# Shaping a minibinder against HutD

The target is the HutD protein from Alphaproteobacteria, and the sequence used here may be a single domain of it. The site is a patch of beta strands and connecting loops, offering backbone hydrogen bonds, hydrophobic side chains and several charges.

Target sequence: MRLVRRGEGRATRWKNGGGVTHELAVWPDGADLSGFDARLSMAEVAADGPFSAFPGIDRTLAVLQGGPMRLFFGGAEVAVTADGPPLSFPGEAPVHAGLDAGPVLDLNIMTRRGAFSHRMVELSPGDGLPDGTVALVARGAVSAAGFDLAPGDALLAEGAGTMQGRVDRGRPLAVVLDCPENRQDARS

Starting minibinder, 66 residues: MKPFVTVTVTFKGLNGQRSELEIRIEVPEDAKNDDEEIRRKVESIFRLLFPSLPVDEEDIEIRIKR

Co-folded model of the target and the binder:
Amino acid sequence: MRLVRRGEGRATRWKNGGGVTHELAVWPDGADLSGFDARLSMAEVAADGPFSAFPGIDRTLAVLQGGPMRLFFGGAEVAVTADGPPLSFPGEAPVHAGLDAGPVLDLNIMTRRGAFSHRMVELSPGDGLPDGTVALVARGAVSAAGFDLAPGDALLAEGAGTMQGRVDRGRPLAVVLDCPENRQDARS
Amino acid sequence: MKPFVTVTVTFKGLNGQRSELEIRIEVPEDAKNDDEEIRRKVESIFRLLFPSLPVDEEDIEIRIKR
Repeated sequence: MRLVRRGEGRATRWKNGGGVTHELAVWPDGADLSGFDARLSMAEVAADGPFSAFPGIDRTLAVLQGGPMRLFFGGAEVAVTADGPPLSFPGEAPVHAGLDAGPVLDLNIMTRRGAFSHRMVELSPGDGLPDGTVALVARGAVSAAGFDLAPGDALLAEGAGTMQGRVDRGRPLAVVLDCPENRQDARS
Repeated sequence: MKPFVTVTVTFKGLNGQRSELEIRIEVPEDAKNDDEEIRRKVESIFRLLFPSLPVDEEDIEIRIKR
């Protein structure tokens, strides 16, 4: 596994100036936004606005720092907080974000239906990493797997592999990729 | 203009720990005091947002703010 400090991922500034996205990992390696089967990213969100649509993609979002971020869709409003649960929604859903308290750092995992599914799970001290963990991301200070993490730091699996380890302090998010039962070799 | 109803959902997350979520939903004026209809809408939104959670309905607590 390798340590990625906050802000070290491949950066893309949004055309509207409302944020910056850092790509942490993509499957298959080197895939672009039209060709990925799974994509892990962090975004620094500084303005209200709509999410980009991603047809055929399932998406899970968590707030790592700042917030709340309010998500608006279909006559409902849901608050996403830095200590709250990750939220899932279809990539084609028309979602808008509202920022009440200034900039937000968020974490996103996106997977193509039929290729992968995913889970994003908050862990506690003493927990082992779930089978299939591809990343461990800090929301506060975390000690895990022999590393010390500040908010927004991540441990990433090497290549197409997974990670093993245990949480010693803090409550990080584990990102787990799952293949459908008859699709395990599709990751290559 | 339709009224909003604010609810708090308490549930057991994938990590086995209790979590809370605040949801505001639009309801028709004649449904704003219909707790069963409010609960059904909230459960539908909840299942959309947590598709991997193996949730028994008895393990979800929905508190409607009045």

At the start, the binder's second strand runs along target residues G75 to A79. Its helix rests against target F73, V78, L87 and P90, and its loops reach the target segment from H118 to E122.

The structures and binding effects described here may look convincing, but all are computed rather than measured. Each trial makes one or two substitutions in the parent, meaning the best design so far, and is compared with it.

## The paired strand and the helix beside it

Problem 1: What does R24Y do in the binder's second strand?

Solution: It causes a large predicted loss. Binder R24 hydrogen-bonds to target E77 backbone to backbone, lies against it and forms a salt bridge with it. The tyrosine variant cannot be placed reliably on the target, so its contacts are unknown, but removing the positive charge opposite E77 probably contributes. The parent keeps R24.

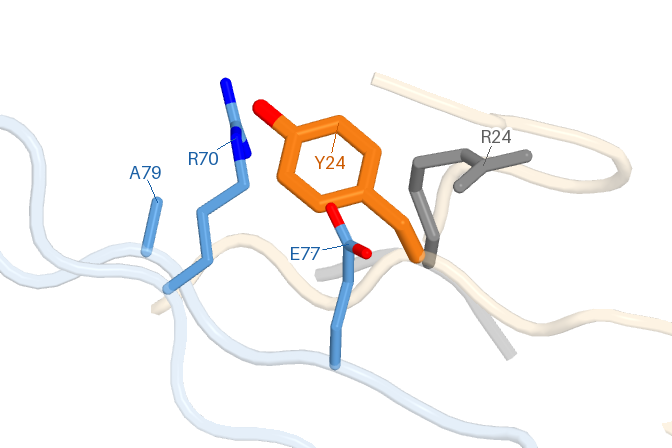
R24Y beside target R70, E77 and A79, with the old side chain in gray, the new one in orange and target residues in blue. In every panel, a dashed line is a polar contact in that particular model; the text follows the consensus of the predictions, so the two can differ.

Problem 2: How does the binder's helix respond to L49I?

Solution: With a predicted loss, so leucine stays. Binder L49 nestles against target F73, V78 and L87 while its backbone bonds to that of target S88. Isoleucine is the same size and similarly hydrophobic, yet it yields no dependable model of the complex, leaving the cause unclear.

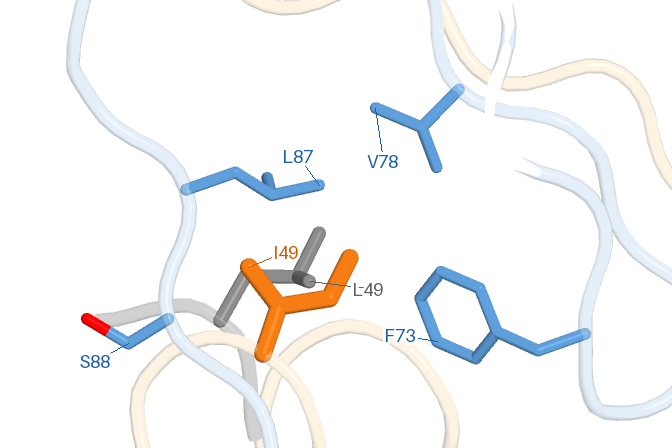
L49I among target F73, V78, L87 and S88.

Problem 3: What follows from E22F, back on the second strand?

Solution: A large loss is predicted, and the substitution is dropped. Binder E22 only grazes target E77, V78 and A79, and the variant's position on the target is uncertain. Such light contacts do not explain the result, though a bulky aromatic ring may be a poor replacement for an acid here.

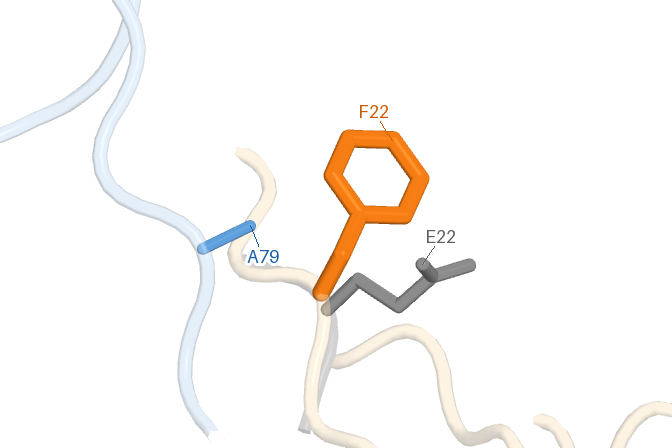
E22F next to target A79.

## The rim and the hydrophobic patch

Problem 4: What happens when Q17R and I25L enter the second strand together?

Solution: The pair brings a predicted gain and becomes the parent. Binder Q17 skims target S124 and R171, whereas R17 puts a positive charge near that same R171, normally an unfavorable arrangement. Binder position 25 brushes target G75 and A76 with either side chain. The contacts offer no clear reason for the gain, and neither substitution can be credited alone.

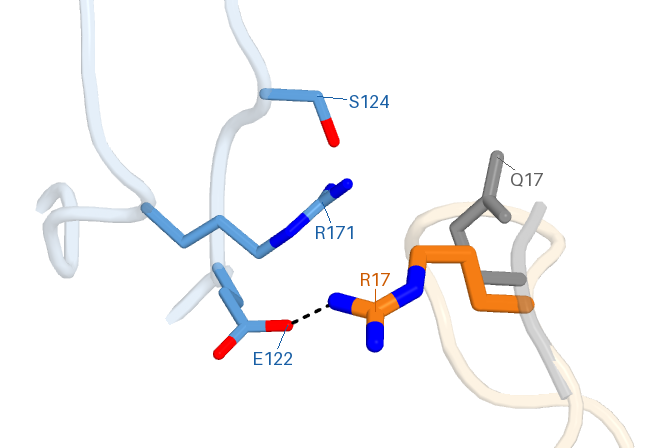
Q17R near target E122, S124 and R171.

Problem 5: How do R17N and L49W fare as a pair?

Solution: They give a predicted loss and are not kept. Binder N17 escapes the like charge of target R171 but finds no lasting contact. Binder W49 retains leucine's contacts with target F73, V78 and S88 and spreads onto A76, E77 and L87.

Elsewhere, binder E26 picks up target F72, but binder L14, N15 and L21 lose their respective contacts with target V121, E122 and V78. The large ring may shift the binder at the expense of other contacts, although R17N could also be responsible.

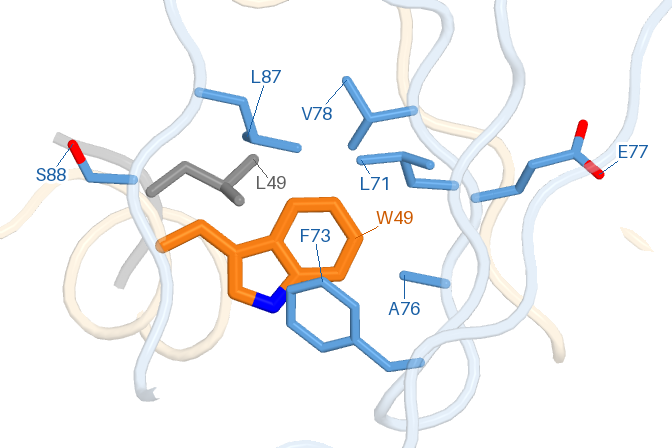
L49W surrounded by target residues including F73, A76, E77, V78, L87 and S88.

Problem 6: What comes of F50Q and S52N, in the loop after the helix?

Solution: The result is a predicted gain, and both are carried forward. Binder F50 rests on target P85 and L87, while Q50 instead hydrogen-bonds to the backbone of target P86. Binder S52 hardly reaches target H118 and R119, but N52 bonds to the H118 backbone and lies against R119.

Binder L21 also trades target V78 for P85, binder L48 leaves target P90, and binder R17 moves away from target R171. Side-chain amides can both donate and accept hydrogen bonds, which plausibly suits this exposed target backbone. The share due to each substitution is unknown.

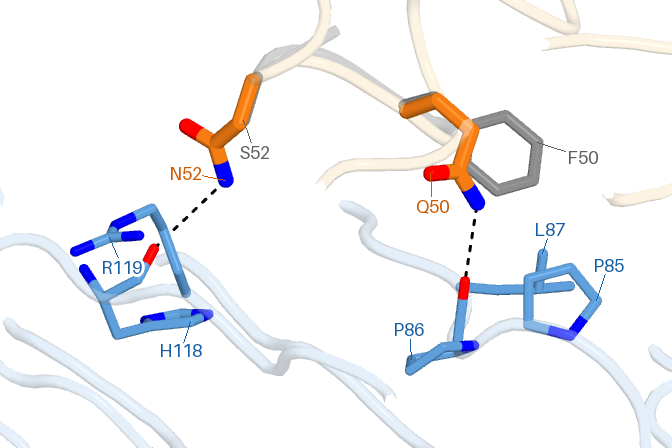
F50Q and S52N with target P85, P86, L87, H118 and R119.

Problem 7: What is the effect of R17G with L48W?

Solution: A predicted loss, leaving the parent unchanged. In this parent, binder R17 forms a salt bridge with target D127, and glycine offers no stable contact in its place. Binder L48 touches target F73, and W48 extends that contact to F89, P90 and A93. The missing salt bridge, glycine's flexibility in a strand or tryptophan's bulk could each outweigh the added packing.

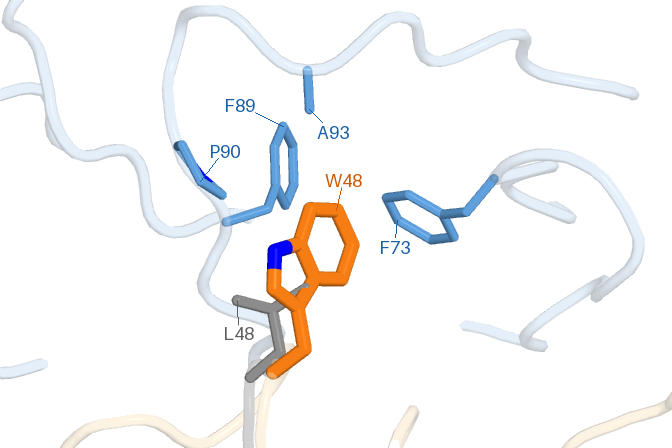
L48W against target F73, F89, P90 and A93.

## Along the binder's strands

Problem 8: Where do F11D and L25N take the design?

Solution: To a large predicted loss, and both are discarded. Binder F11, in the first strand, sits on target P85, while binder L25 lightly meets target G75 and A76. No trustworthy arrangement emerges for the variant. Making two hydrophobic strand residues polar may remove the proline contact, unsettle the binder's own fold, or both.

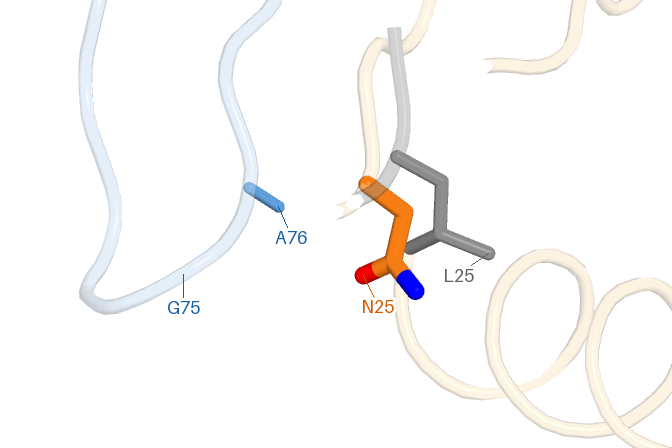
L25N near target G75 and A76.

Problem 9: What do S19E and N52Q do together?

Solution: Predicted binding is essentially unchanged, so the parent stands. Binder Q52 reproduces asparagine's bond to the target H118 backbone and its contact with target R119. Binder S19 is only marginally in touch with target P85 and E122, whereas E19 presses on P85 but brings its negative charge near E122. Binder R17 also exchanges its salt bridge with target D127 for a place near target R171.

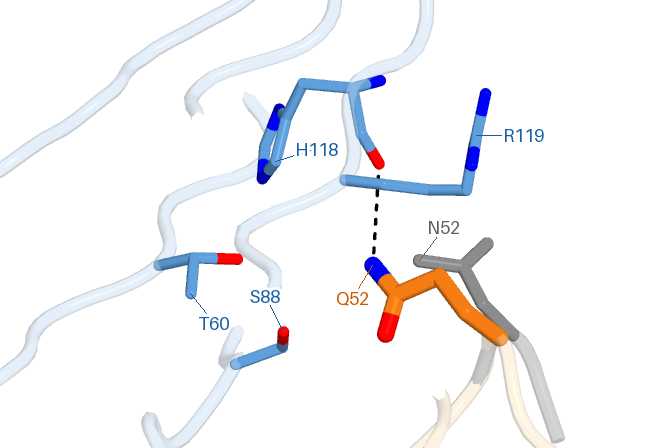
N52Q with target T60, S88, H118 and R119.

Problem 10: And what does S19E do alone?

Solution: The prediction again comes out level, and serine is retained. Binder E19 meets target P85 and approaches target E122 as before, so added packing and charge repulsion may cancel. Binder R17 again leaves target D127, this time lying against target R171. Together, the two trials suggest that either amide serves at binder position 52.

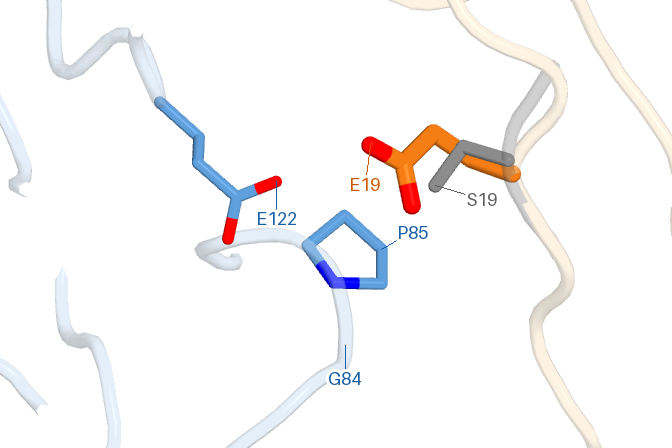
S19E beside target G84, P85 and E122.

Problem 11: How does R24Y behave in the current parent when combined with L25I?

Solution: The combination produces a predicted loss and is set aside. Binder Y24 preserves the backbone bond and packing with target E77, but lacks the salt bridge. Binder I25 still brushes target G75, though no longer A76. The missing charge pair is the likelier cause, since R24Y alone also gives a predicted loss in trial 1.

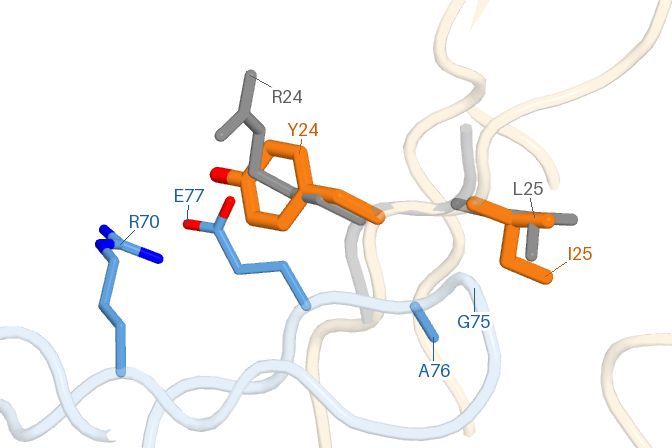
R24Y and L25I alongside target R70, G75, A76 and E77.

Problem 12: What does shortening an acid with E22D do?

Solution: It makes little predicted difference, and the parent keeps glutamate. Binder D22 forms a backbone-to-backbone hydrogen bond with target A79, where E22 has only glancing contacts with target E77, V78 and A79. Set beside E22F, this suggests that acidic or polar character matters more here than exact length.

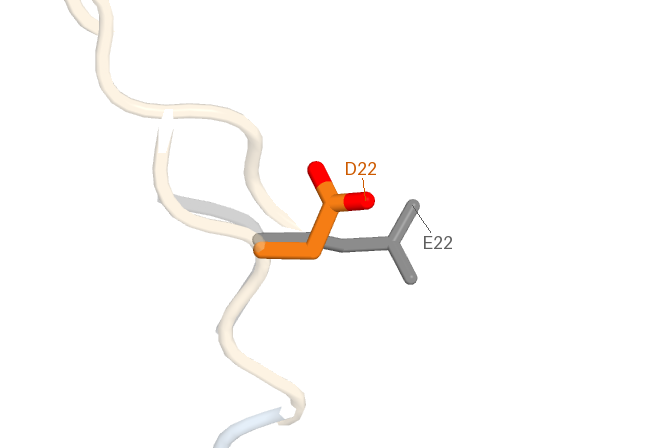
E22D on the binder, with no target residue near enough to be drawn.

Problem 13: What results from pairing L14Y, in a loop, with R24N?

Solution: A loss is predicted, so neither is adopted. Binder Y14 lies on target R119 and V121, just as leucine does. Binder N24 keeps the backbone bond to target E77 but replaces arginine's packing and salt bridge with a hydrogen bond. Binder L49 also loses target V78, and binder N52 slips off target R119. The outcome fits a preference for arginine opposite E77, though L14Y may contribute.

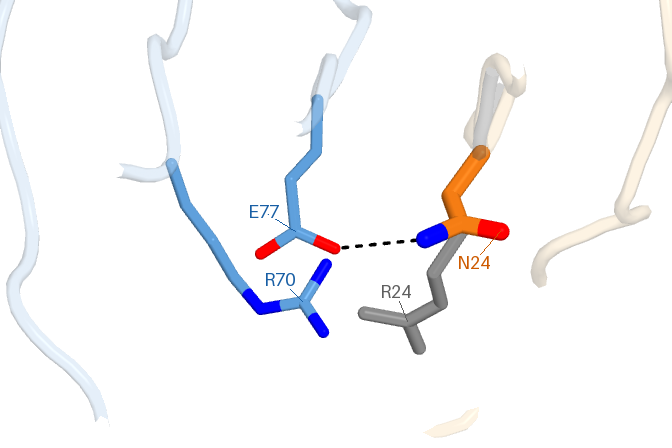
R24N facing target R70 and E77.

## The helix face

Problem 14: How does L49T change the design?

Solution: It delivers a predicted gain and joins the parent. Binder T49 gives up leucine's contact with target V78 but keeps F73, L87 and the backbone bond to S88. Binder L48 regains target P90, and binder S19 settles on target P85. Meanwhile, binder L14 loses target R119, and binder R17 moves from target D127 toward R171.

A smaller side chain may let the helix and its neighbors seat better. Branching near the backbone is unlikely to be the whole explanation, because isoleucine shares that feature and gives a predicted loss in an earlier parent.

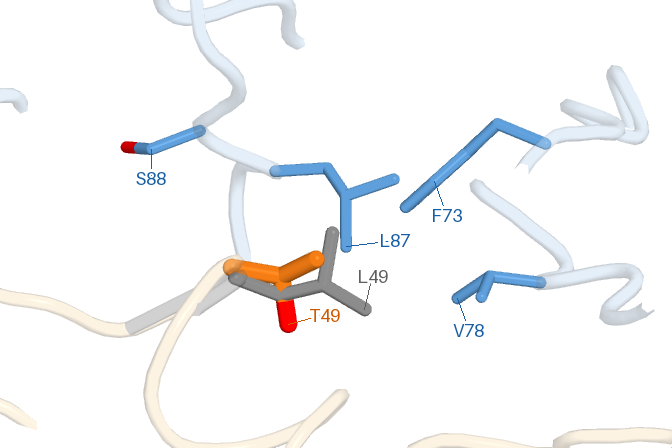
L49T among target F73, V78, L87 and S88.

Problem 15: What happens with L48A and T49M side by side?

Solution: The outcome is a predicted loss, and the parent remains. Binder A48 gives up leucine's contact with target P90 and scarcely reaches target S88 and F89. Binder M49 keeps threonine's contacts and adds target V78. Binder L14 and R17 recover target R119 and D127 respectively, but binder E22 loses a salt bridge with target R70. Too little side chain at position 48, too much at 49, or both could account for this.

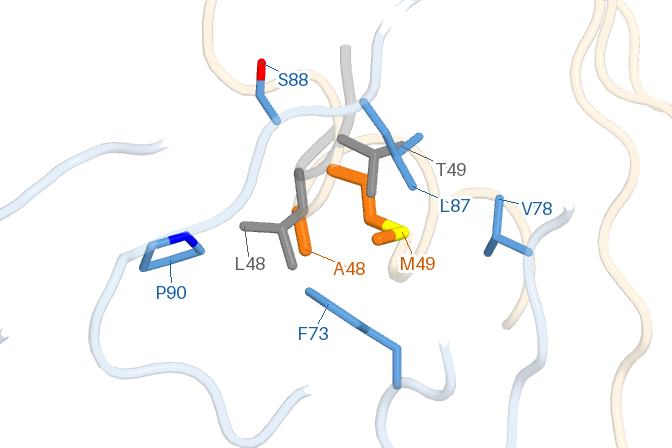
T49M and L48A with target F73, V78, L87, S88 and P90.

## The whole interface

The best design comes from trial 14. It carries Q17R, I25L, L49T, F50Q and S52N, and shows a large predicted gain over the start, with a confidently modelled interface.

Final sequence: MKPFVTVTVTFKGLNGRRSELEIRLEVPEDAKNDDEEIRRKVESIFRLTQPNLPVDEEDIEIRIKR

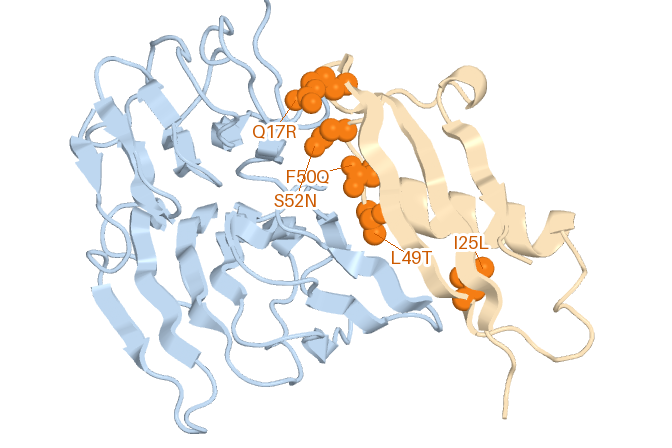
The final complex, with the target in pale blue, the binder in pale orange and side chains that differ from the start as orange spheres.

Against HutD, the predictions favor a binder strand whose positions 22, 24 and 26 make backbone hydrogen bonds with target A79, E77 and G75. The clearest side-chain preference is arginine at 24, opposite target E77. Position 22 accepts either acid, and in the final model its glutamate pairs with target R70.

On the binder's helix, the favored combination is leucine at 48, on target P90, and a compact threonine at 49, on target F73 and L87. In the following loop, it is amides at 50 and 52, introduced together, that bond to the target backbone at P86 and H118. Hydrophobic binder residues F11, L14, L21 and I23 cover target P85, V121, L87 and V78, although their individual importance is untested.

The predictions argue against removing the charge at binder position 24, placing phenylalanine at 22 or isoleucine at 49, and making 11 and 25 polar together. Tryptophan at 48 or 49 touches more of the target, yet both paired trials containing it end in predicted losses, so wider contact alone is a poor guide on this surface.